# Minibinder variants against a heme-degrading domain protein

The target is a heme-degrading domain-containing protein from *Aurantimicrobium*.

Target sequence: MADQPELLADVAELETQLAELRFESLSHEDALALGMDLAARAEERNWPLAVSVFLGDQHVFRYACPGTSSENDDWIERKRKTVYKFQEPSFLVGQRLISQGKHFHTETGLDQSFAAHGGGFPLFVGDEFVGAVIASGVPQQDDHAIVVEALRAALDGE

Starting binder sequence: LERLTQKERNRRRREMQRSGKINATLYEMLNDLENLFIMLKVAAKNGNKEGVKETIEMIIDALDDIFDYAEEHGREVPVVEIVNMLLDVL

Predicted structure:
Amino acid sequence: MADQPELLADVAELETQLAELRFESLSHEDALALGMDLAARAEERNWPLAVSVFLGDQHVFRYACPGTSSENDDWIERKRKTVYKFQEPSFLVGQRLISQGKHFHTETGLDQSFAAHGGGFPLFVGDEFVGAVIASGVPQQDDHAIVVEALRAALDGE
Amino acid sequence: LERLTQKERNRRRREMQRSGKINATLYEMLNDLENLFIMLKVAAKNGNKEGVKETIEMIIDALDDIFDYAEEHGREVPVVEIVNMLLDVL
Repeated sequence: MADQPELLADVAELETQLAELRFESLSHEDALALGMDLAARAEERNWPLAVSVFLGDQHVFRYACPGTSSENDDWIERKRKTVYKFQEPSFLVGQRLISQGKHFHTETGLDQSFAAHGGGFPLFVGDEFVGAVIASGVPQQDDHAIVVEALRAALDGE
Repeated sequence: LERLTQKERNRRRREMQRSGKINATLYEMLNDLENLFIMLKVAAKNGNKEGVKETIEMIIDALDDIFDYAEEHGREVPVVEIVNMLLDVL
């Protein structure tokens, strides 16, 4: 235990989430329901969370809990760019590199308009990348976890 | 100096953001700093002396950016939480 670097997340678990949290279909109505459920989870916890859902280039849902600002939207966009580039959760992109002793911006050459923090998750229909759900406003582990909760709930209703 | 668990640090950071003491940008910059502390531990455990030096330089730069941003925008830097993050990694 003391001989292993302590990561913020188990990279193998993040890879499992990417492989398993996939839809059979995802309409605009489904994306709305996903965003509303995520927002409700944040409000119930009294978290200052901003939430966005994208299908392709279309911003189909946005909600900003009290305590957020336009800066949360800026960080959501940075996480979205990372999700769209790598088609992986933004948390996985960052934590995998850290597990290899690598810094995201140095290793990738990507500028500060990208962020490899928890909170962004790709939306897949089967193997097709179709968009992203993104949260910003709490610690990166919590940003990621609340998004995964909403995805699991949406998939359970599928 | 008070030692905090990761859960307690996360709760304090959420409370500070809700009260307006720390905003989204400072919060995400703290996420970057936390990642750099973990990278430091990884480099040290691997005996990578050049990696340790490079990561320390990145940490110094990240701290400068955090303090400059906080000063420019009238925000507080959660120094106790930063120190506890480093202590927990070490």

All structures and effects described here are computed rather than measured, and real binding may differ.

## Round 1: Position 17

Mutating binder Gln17 to Ala, in helix 1, is predicted to be tolerated. Alanine gives up a hydrogen bond to the target's Gly137 backbone but still rests against Pro48, which suggests that the bond contributes little. The starting design remains the reference, the best so far and the basis for the next mutation.

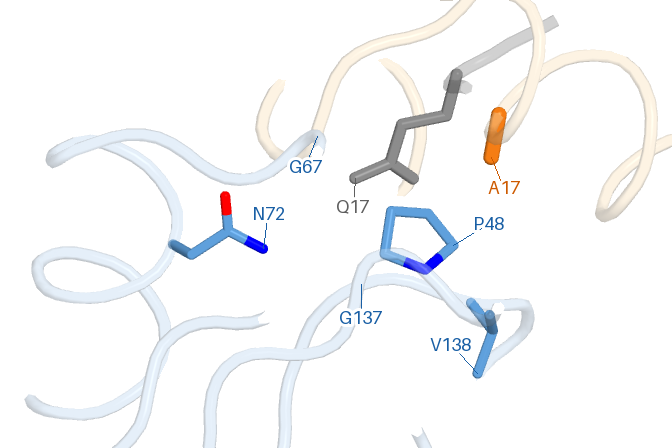
Binder Gln17 (gray) to Ala (orange), with target residues including Pro48 and Gly137 in blue. Throughout, dashed lines are the polar contacts of just the one model drawn; the text counts only contacts that most of the models share.

## Round 2: Positions 17 and 36

Gln17 to Thr with Leu36 to Tyr leaves predicted binding about the same, and neither is kept. Threonine, like alanine, retains only target Pro48. In helix 2, tyrosine preserves leucine's packing against target His103 and adds a hydrogen bond to it, without net benefit to the pair.

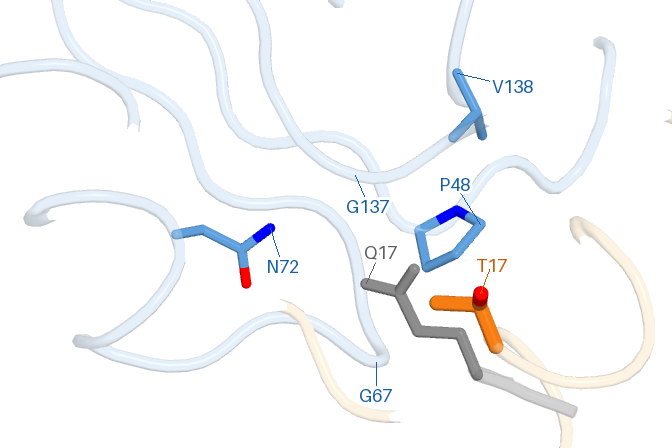
Gln17 to Thr, with target Pro48, Gly137 and Val138.

## Round 3: Positions 14 and 58

Arg14 to Leu with Met58 to Leu is predicted to be tolerated, leaving the reference unchanged. Binder Arg14 lies against target Trp47, Val138 and Pro139 and forms a salt bridge with Asp142, whereas leucine only grazes Trp47 and Val138. In helix 3, Leu58 meets target His103 as methionine does. The contacts do not explain why losing so much costs so little.

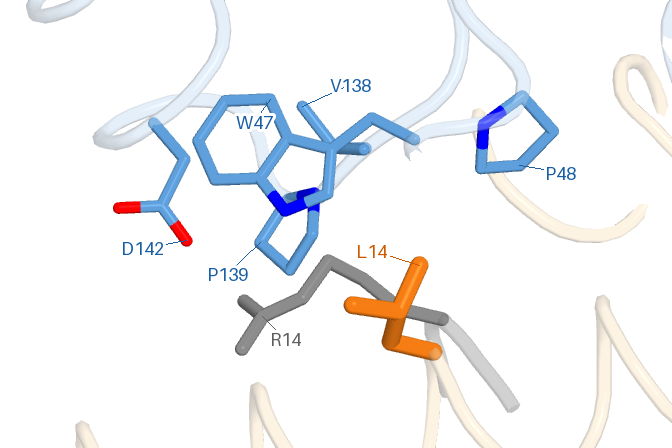
Arg14 to Leu, with target Trp47, Val138, Pro139 and Asp142.

## Round 4: Position 27

Tyr27 to Met, in helix 2, is predicted to improve binding greatly and gives the new reference. Both side chains sit on target Val138 and Pro139, but hydrogen bonds appear nearby: binder Asn10 and Glu34 reach target Gln141, and binder Asn31 reaches the target's Gln140 backbone. A slimmer, flexible side chain probably lets the helices settle better against this loop.

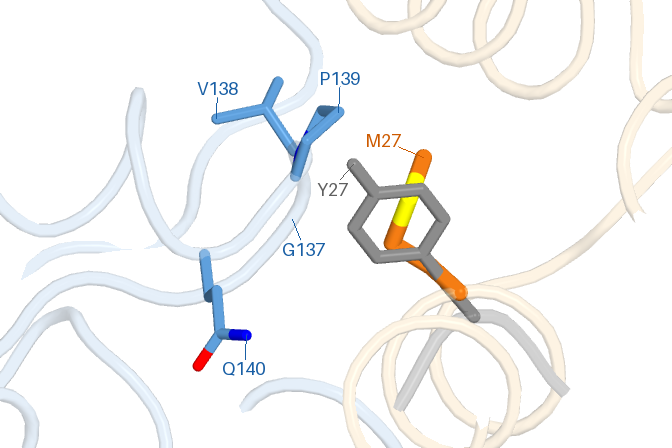
Tyr27 to Met, with the target loop from Gly137 to Gln140.

## Round 5: Position 28

Glu28 to Gln gives a poorer predicted binder and is dropped. This helix 2 glutamate lies on target Trp75, forms a salt bridge with Lys79 and hydrogen bonds to His117 and Ser136. Glutamine keeps Trp75 and His117 but loses the other partners. In this background, that loss seems to outweigh removing a negative charge near target Asp143.

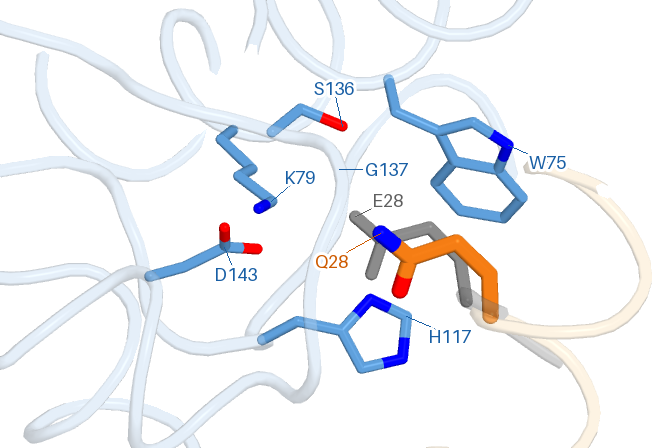
Glu28 to Gln, with target Trp75, Lys79, His117, Ser136 and Asp143.

## Round 6: Positions 18 and 24

Arg18 to Ala with Ala24 to Lys is strongly disfavored by the calculation, so the reference stands. Shortening binder Arg18 removes its hydrogen bond to the target's Asn46 backbone. In helix 2, Ala24 fits against target Glu71 and Asn72, while lysine extends along Asn72 to Trp75 and Ser136. Binder Met27 also loses target Val138. Crowding by lysine is plausible, but either mutation could be responsible.

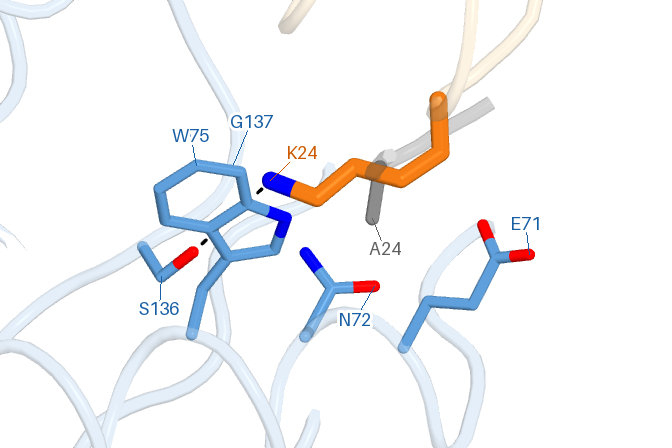
Ala24 to Lys, with target Glu71, Asn72, Trp75 and Ser136.

## Round 7: Position 9

Arg9 to Ala is predicted to be neutral and is not retained. The helix 1 arginine only brushes target Leu7 and alanine has no lasting contact, as fits a position at the edge of the interface.

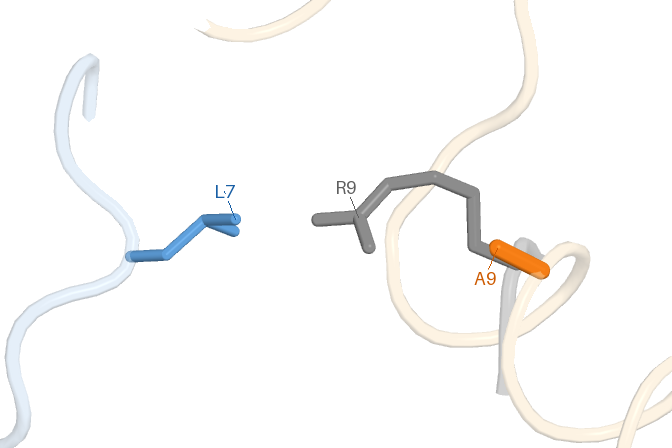
Arg9 to Ala, with target Leu7.

## Round 8: Positions 10 and 24

Together, Asn10 to Tyr and Ala24 to Arg are predicted to be severely damaging, and both are discarded. In the reference, binder Asn10 contacts target Pro139 and Gln141, and binder Ala24 meets target Glu71 and Asn72. The variant cannot be placed reliably, so its contacts are unknown. A long, basic residue at position 24 is again suspect, though not tested alone.

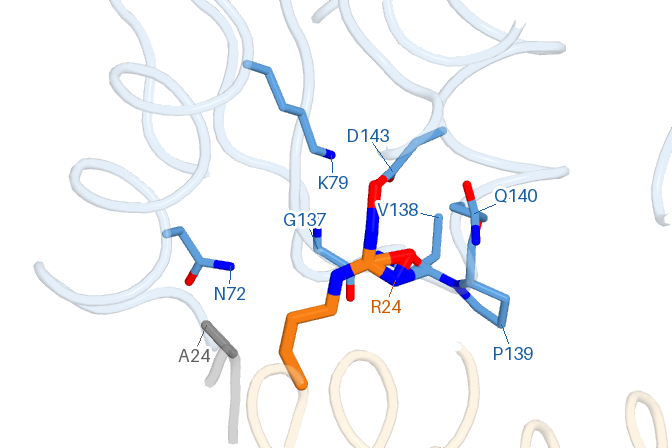
Ala24 to Arg, with target Asn72, Lys79 and Asp143.

## Round 9: Position 10

Asn10 to Ser is predicted to impair binding, so asparagine stays. Serine in helix 1 still touches target Pro139 but makes no hydrogen bond to Gln141. It may simply be too short to engage this loop as well.

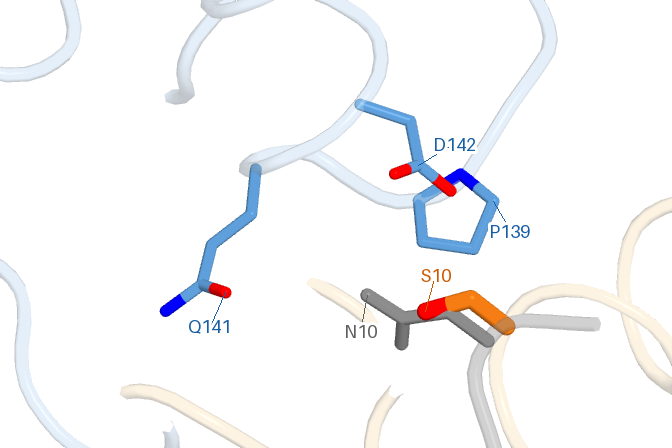
Asn10 to Ser, with target Pro139, Gln141 and Asp142.

## Round 10: Position 43

Ala43 to Asn is predicted to be advantageous and joins Met27 in the reference. Alanine, late in helix 2, has no stable partner, whereas asparagine lies against target Gly101 and hydrogen bonds to its backbone. Binder Val42 also reaches that glycine, and binder Asp32 bonds to target His103, although binder Glu28 loses target Ser136. Glycine leaves its backbone accessible, so the amide plausibly fastens this end of the helix.

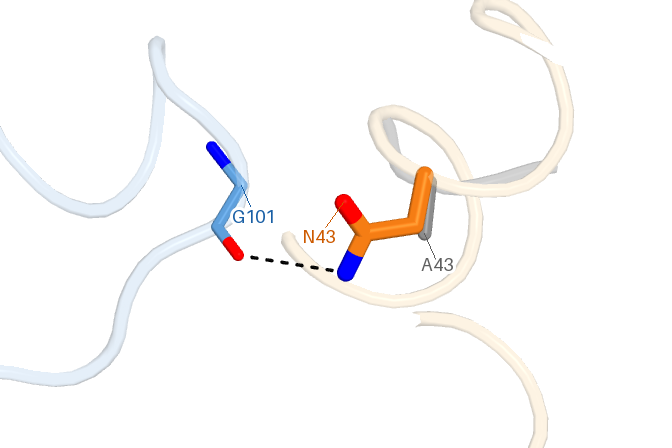
Ala43 to Asn, with target Gly101.

## Round 11: Positions 27 and 38

Combining Met27 to Trp with Ile38 to Gly makes a much poorer predicted binder, which is set aside. Tryptophan still covers target Val138 and Pro139, but binder Asn10 loses its bond to target Gln141. Glycine removes most of isoleucine's packing against target Leu7, Leu8 and Ile98, and tends to destabilize helices. Excess bulk at one site and too little at the other could both contribute.

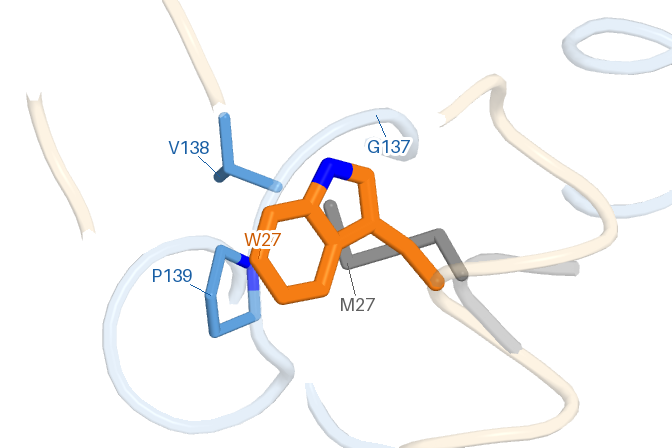
Met27 to Trp, with target Gly137, Val138 and Pro139.

## Round 12: Position 41

The calculation is indifferent to Lys41 to Arg, and the reference keeps lysine. This helix 2 position goes from no persistent contact to a glancing one with target Asp3, apparently too marginal for the opposite charges to help.

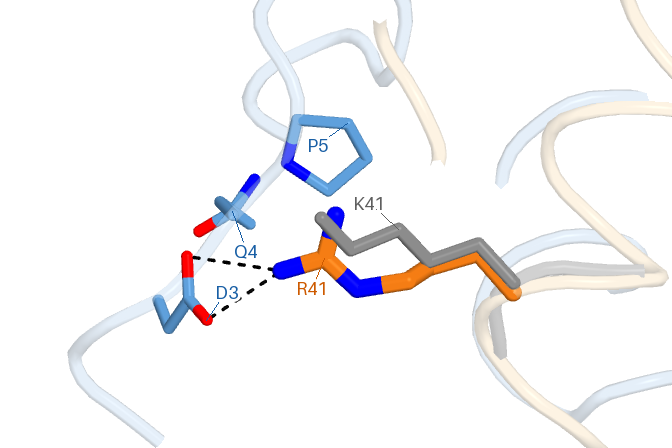
Lys41 to Arg, with target Asp3, Gln4 and Pro5.

## Round 13: Positions 13 and 28

Arg13 to His with Glu28 to Gln is predicted to be tolerated, though not carried forward. Histidine in helix 1 leans on target Pro139 as arginine does. Glutamine again loses the salt bridge to target Lys79, yet the penalty of round 5 is absent. Binder His13 or the Asn43 background might compensate, and this pair cannot distinguish the two.

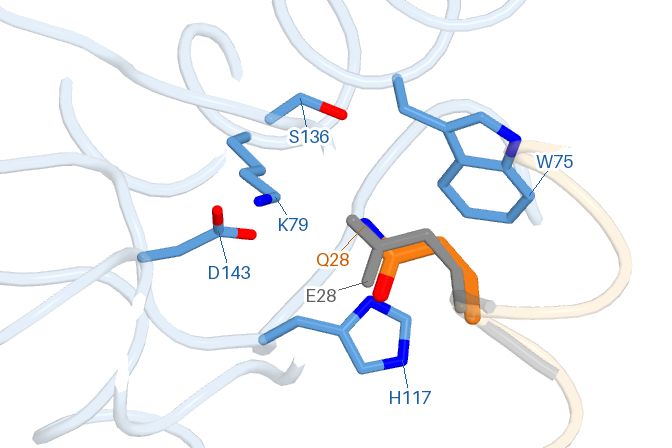
Glu28 to Gln, with target Trp75, Lys79 and His117.

## Round 14: Position 27

Returning Met27 to Tyr is predicted to impair binding sharply, so methionine stays. Tyrosine keeps target Val138 and Pro139, adds Gly137 and even hydrogen bonds to the Val138 backbone. However, binder Asn10 loses target Gln141 and binder Asn31 loses target Pro139. As round 4 suggests, the ring may fit at its neighbors' expense.

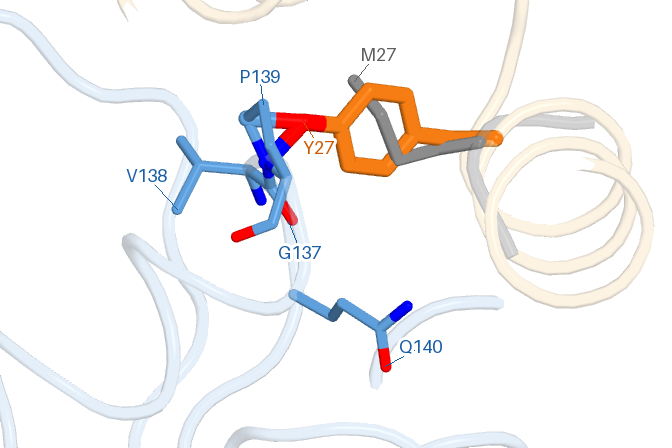
Met27 to Tyr, with target Gly137, Val138, Pro139 and Gln140.

## Round 15: Positions 17 and 42

Gln17 to Val with Val42 to Ile gives a comparable predicted binder, and the reference holds. Binder Val17 keeps target Pro48 but leaves Gly137. In helix 2, isoleucine retains target Ser99 and trades Gly101 for Ile98, apparently an exchange of little consequence.

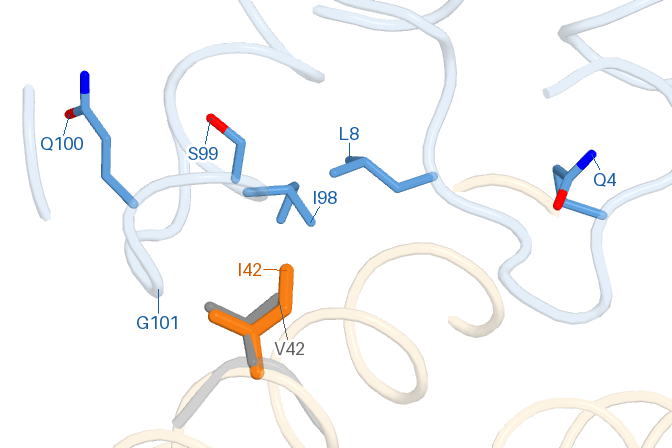
Val42 to Ile, with target Ile98, Ser99 and Gly101.

## Round 16: Position 35

Asn35 to Tyr is disfavored by the calculation and is not kept. Midway along helix 2, asparagine hydrogen bonds to target Gln95 and Gln140 and touches Ile98. Tyrosine spreads farther, onto target Phe91, Gly94 and His117, and bonds to Gln140 and the Ala116 backbone. The Gln95 hydrogen bond disappears, as does that between binder Asn10 and target Gln141. A compact amide may suit this polar site better than a ring.

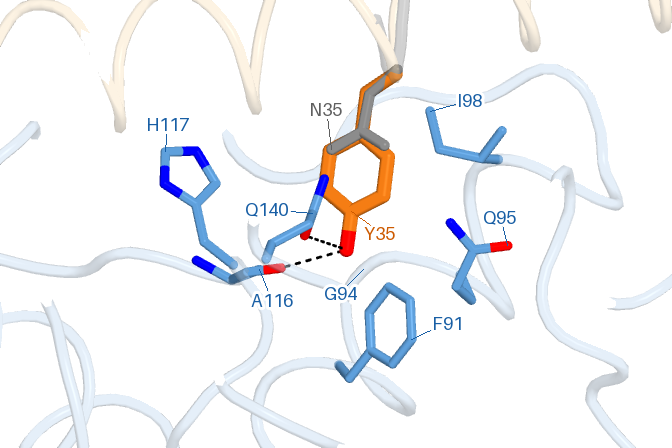
Asn35 to Tyr, with target Phe91, Gln95, Ala116 and Gln140.

## Round 17: Positions 13 and 17

Arg13 to Leu with Gln17 to Ala is predicted to improve binding, and both enter the reference. Leucine keeps the contact with target Pro139, while alanine only skims Pro48, Gly67 and Gly137. Binder Glu28 regains its bond to target Ser136. A nonpolar partner may suit the proline ring, and Ala17 alone is neutral in round 1, but that background differs, so leucine cannot take sole credit.

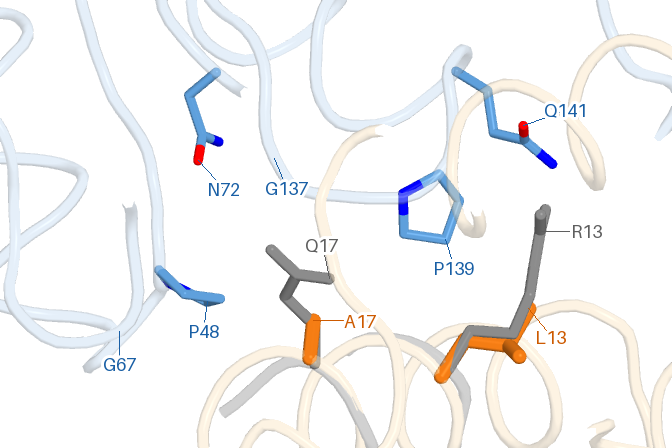
Arg13 to Leu and Gln17 to Ala, with target Pro48, Gly137 and Pro139.

## Round 18: Position 10

Asn10 to Phe is predicted to be tolerated, without displacing the reference. Asparagine now contacts only target Pro139, so it has no Gln141 hydrogen bond to lose. The ring lies against both residues and binder Gln6 gains bonds to target Gln4 and Pro5, perhaps offset by binder Glu28 losing target Ser136.

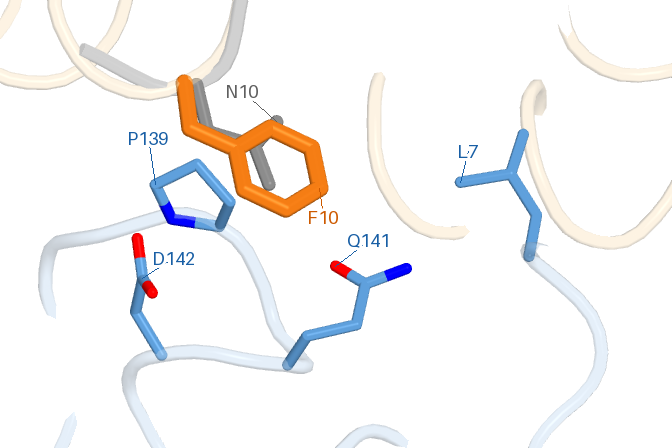
Asn10 to Phe, with target Leu7, Pro139 and Gln141.

## What the predictions favor

The best design comes from round 17. It carries Arg13 to Leu, Gln17 to Ala, Tyr27 to Met and Ala43 to Asn, and is a far better predicted binder than the start, with a confidently modelled interface.

Final binder sequence: LERLTQKERNRRLREMARSGKINATLMEMLNDLENLFIMLKVNAKNGNKEGVKETIEMIIDALDDIFDYAEEHGREVPVVEIVNMLLDVL

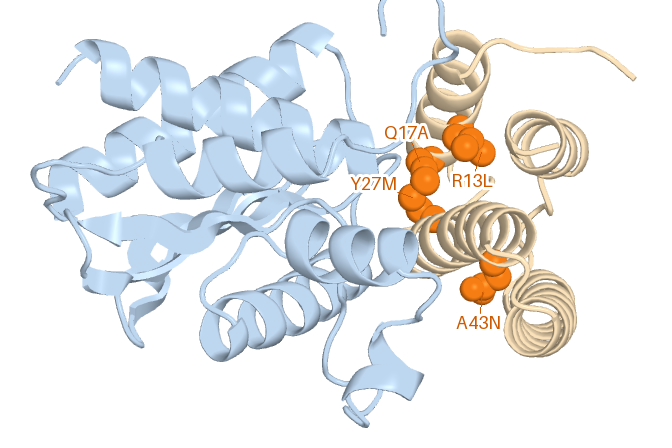
The final complex, with the target pale blue, the binder pale orange and side chains that differ from the start as orange spheres.

Binder helix 2 carries most of the interface. The predictions most clearly favor flexible, nonpolar Met27 against target Val138 and Pro139, followed by the Asn43 amide at the target's Gly101 backbone. Between them, they prefer compact Asn35 beside target Gln95 and Gln140 and, depending on context, acidic Glu28 opposite target Lys79. Small Ala24 and hydrophobic Ile38 look worth preserving, as does Arg18, although that evidence comes from paired mutations.

On helix 1, the calculation favors Leu13 against target Pro139 in combination with Ala17, and accepts asparagine or phenylalanine at position 10. It argues against serine there, tyrosine at 27 or 35, and probably long basic residues at 24 or glycine at 38. Side chains that preserve their neighbors' interactions tend to fare better than those that merely touch more of the target.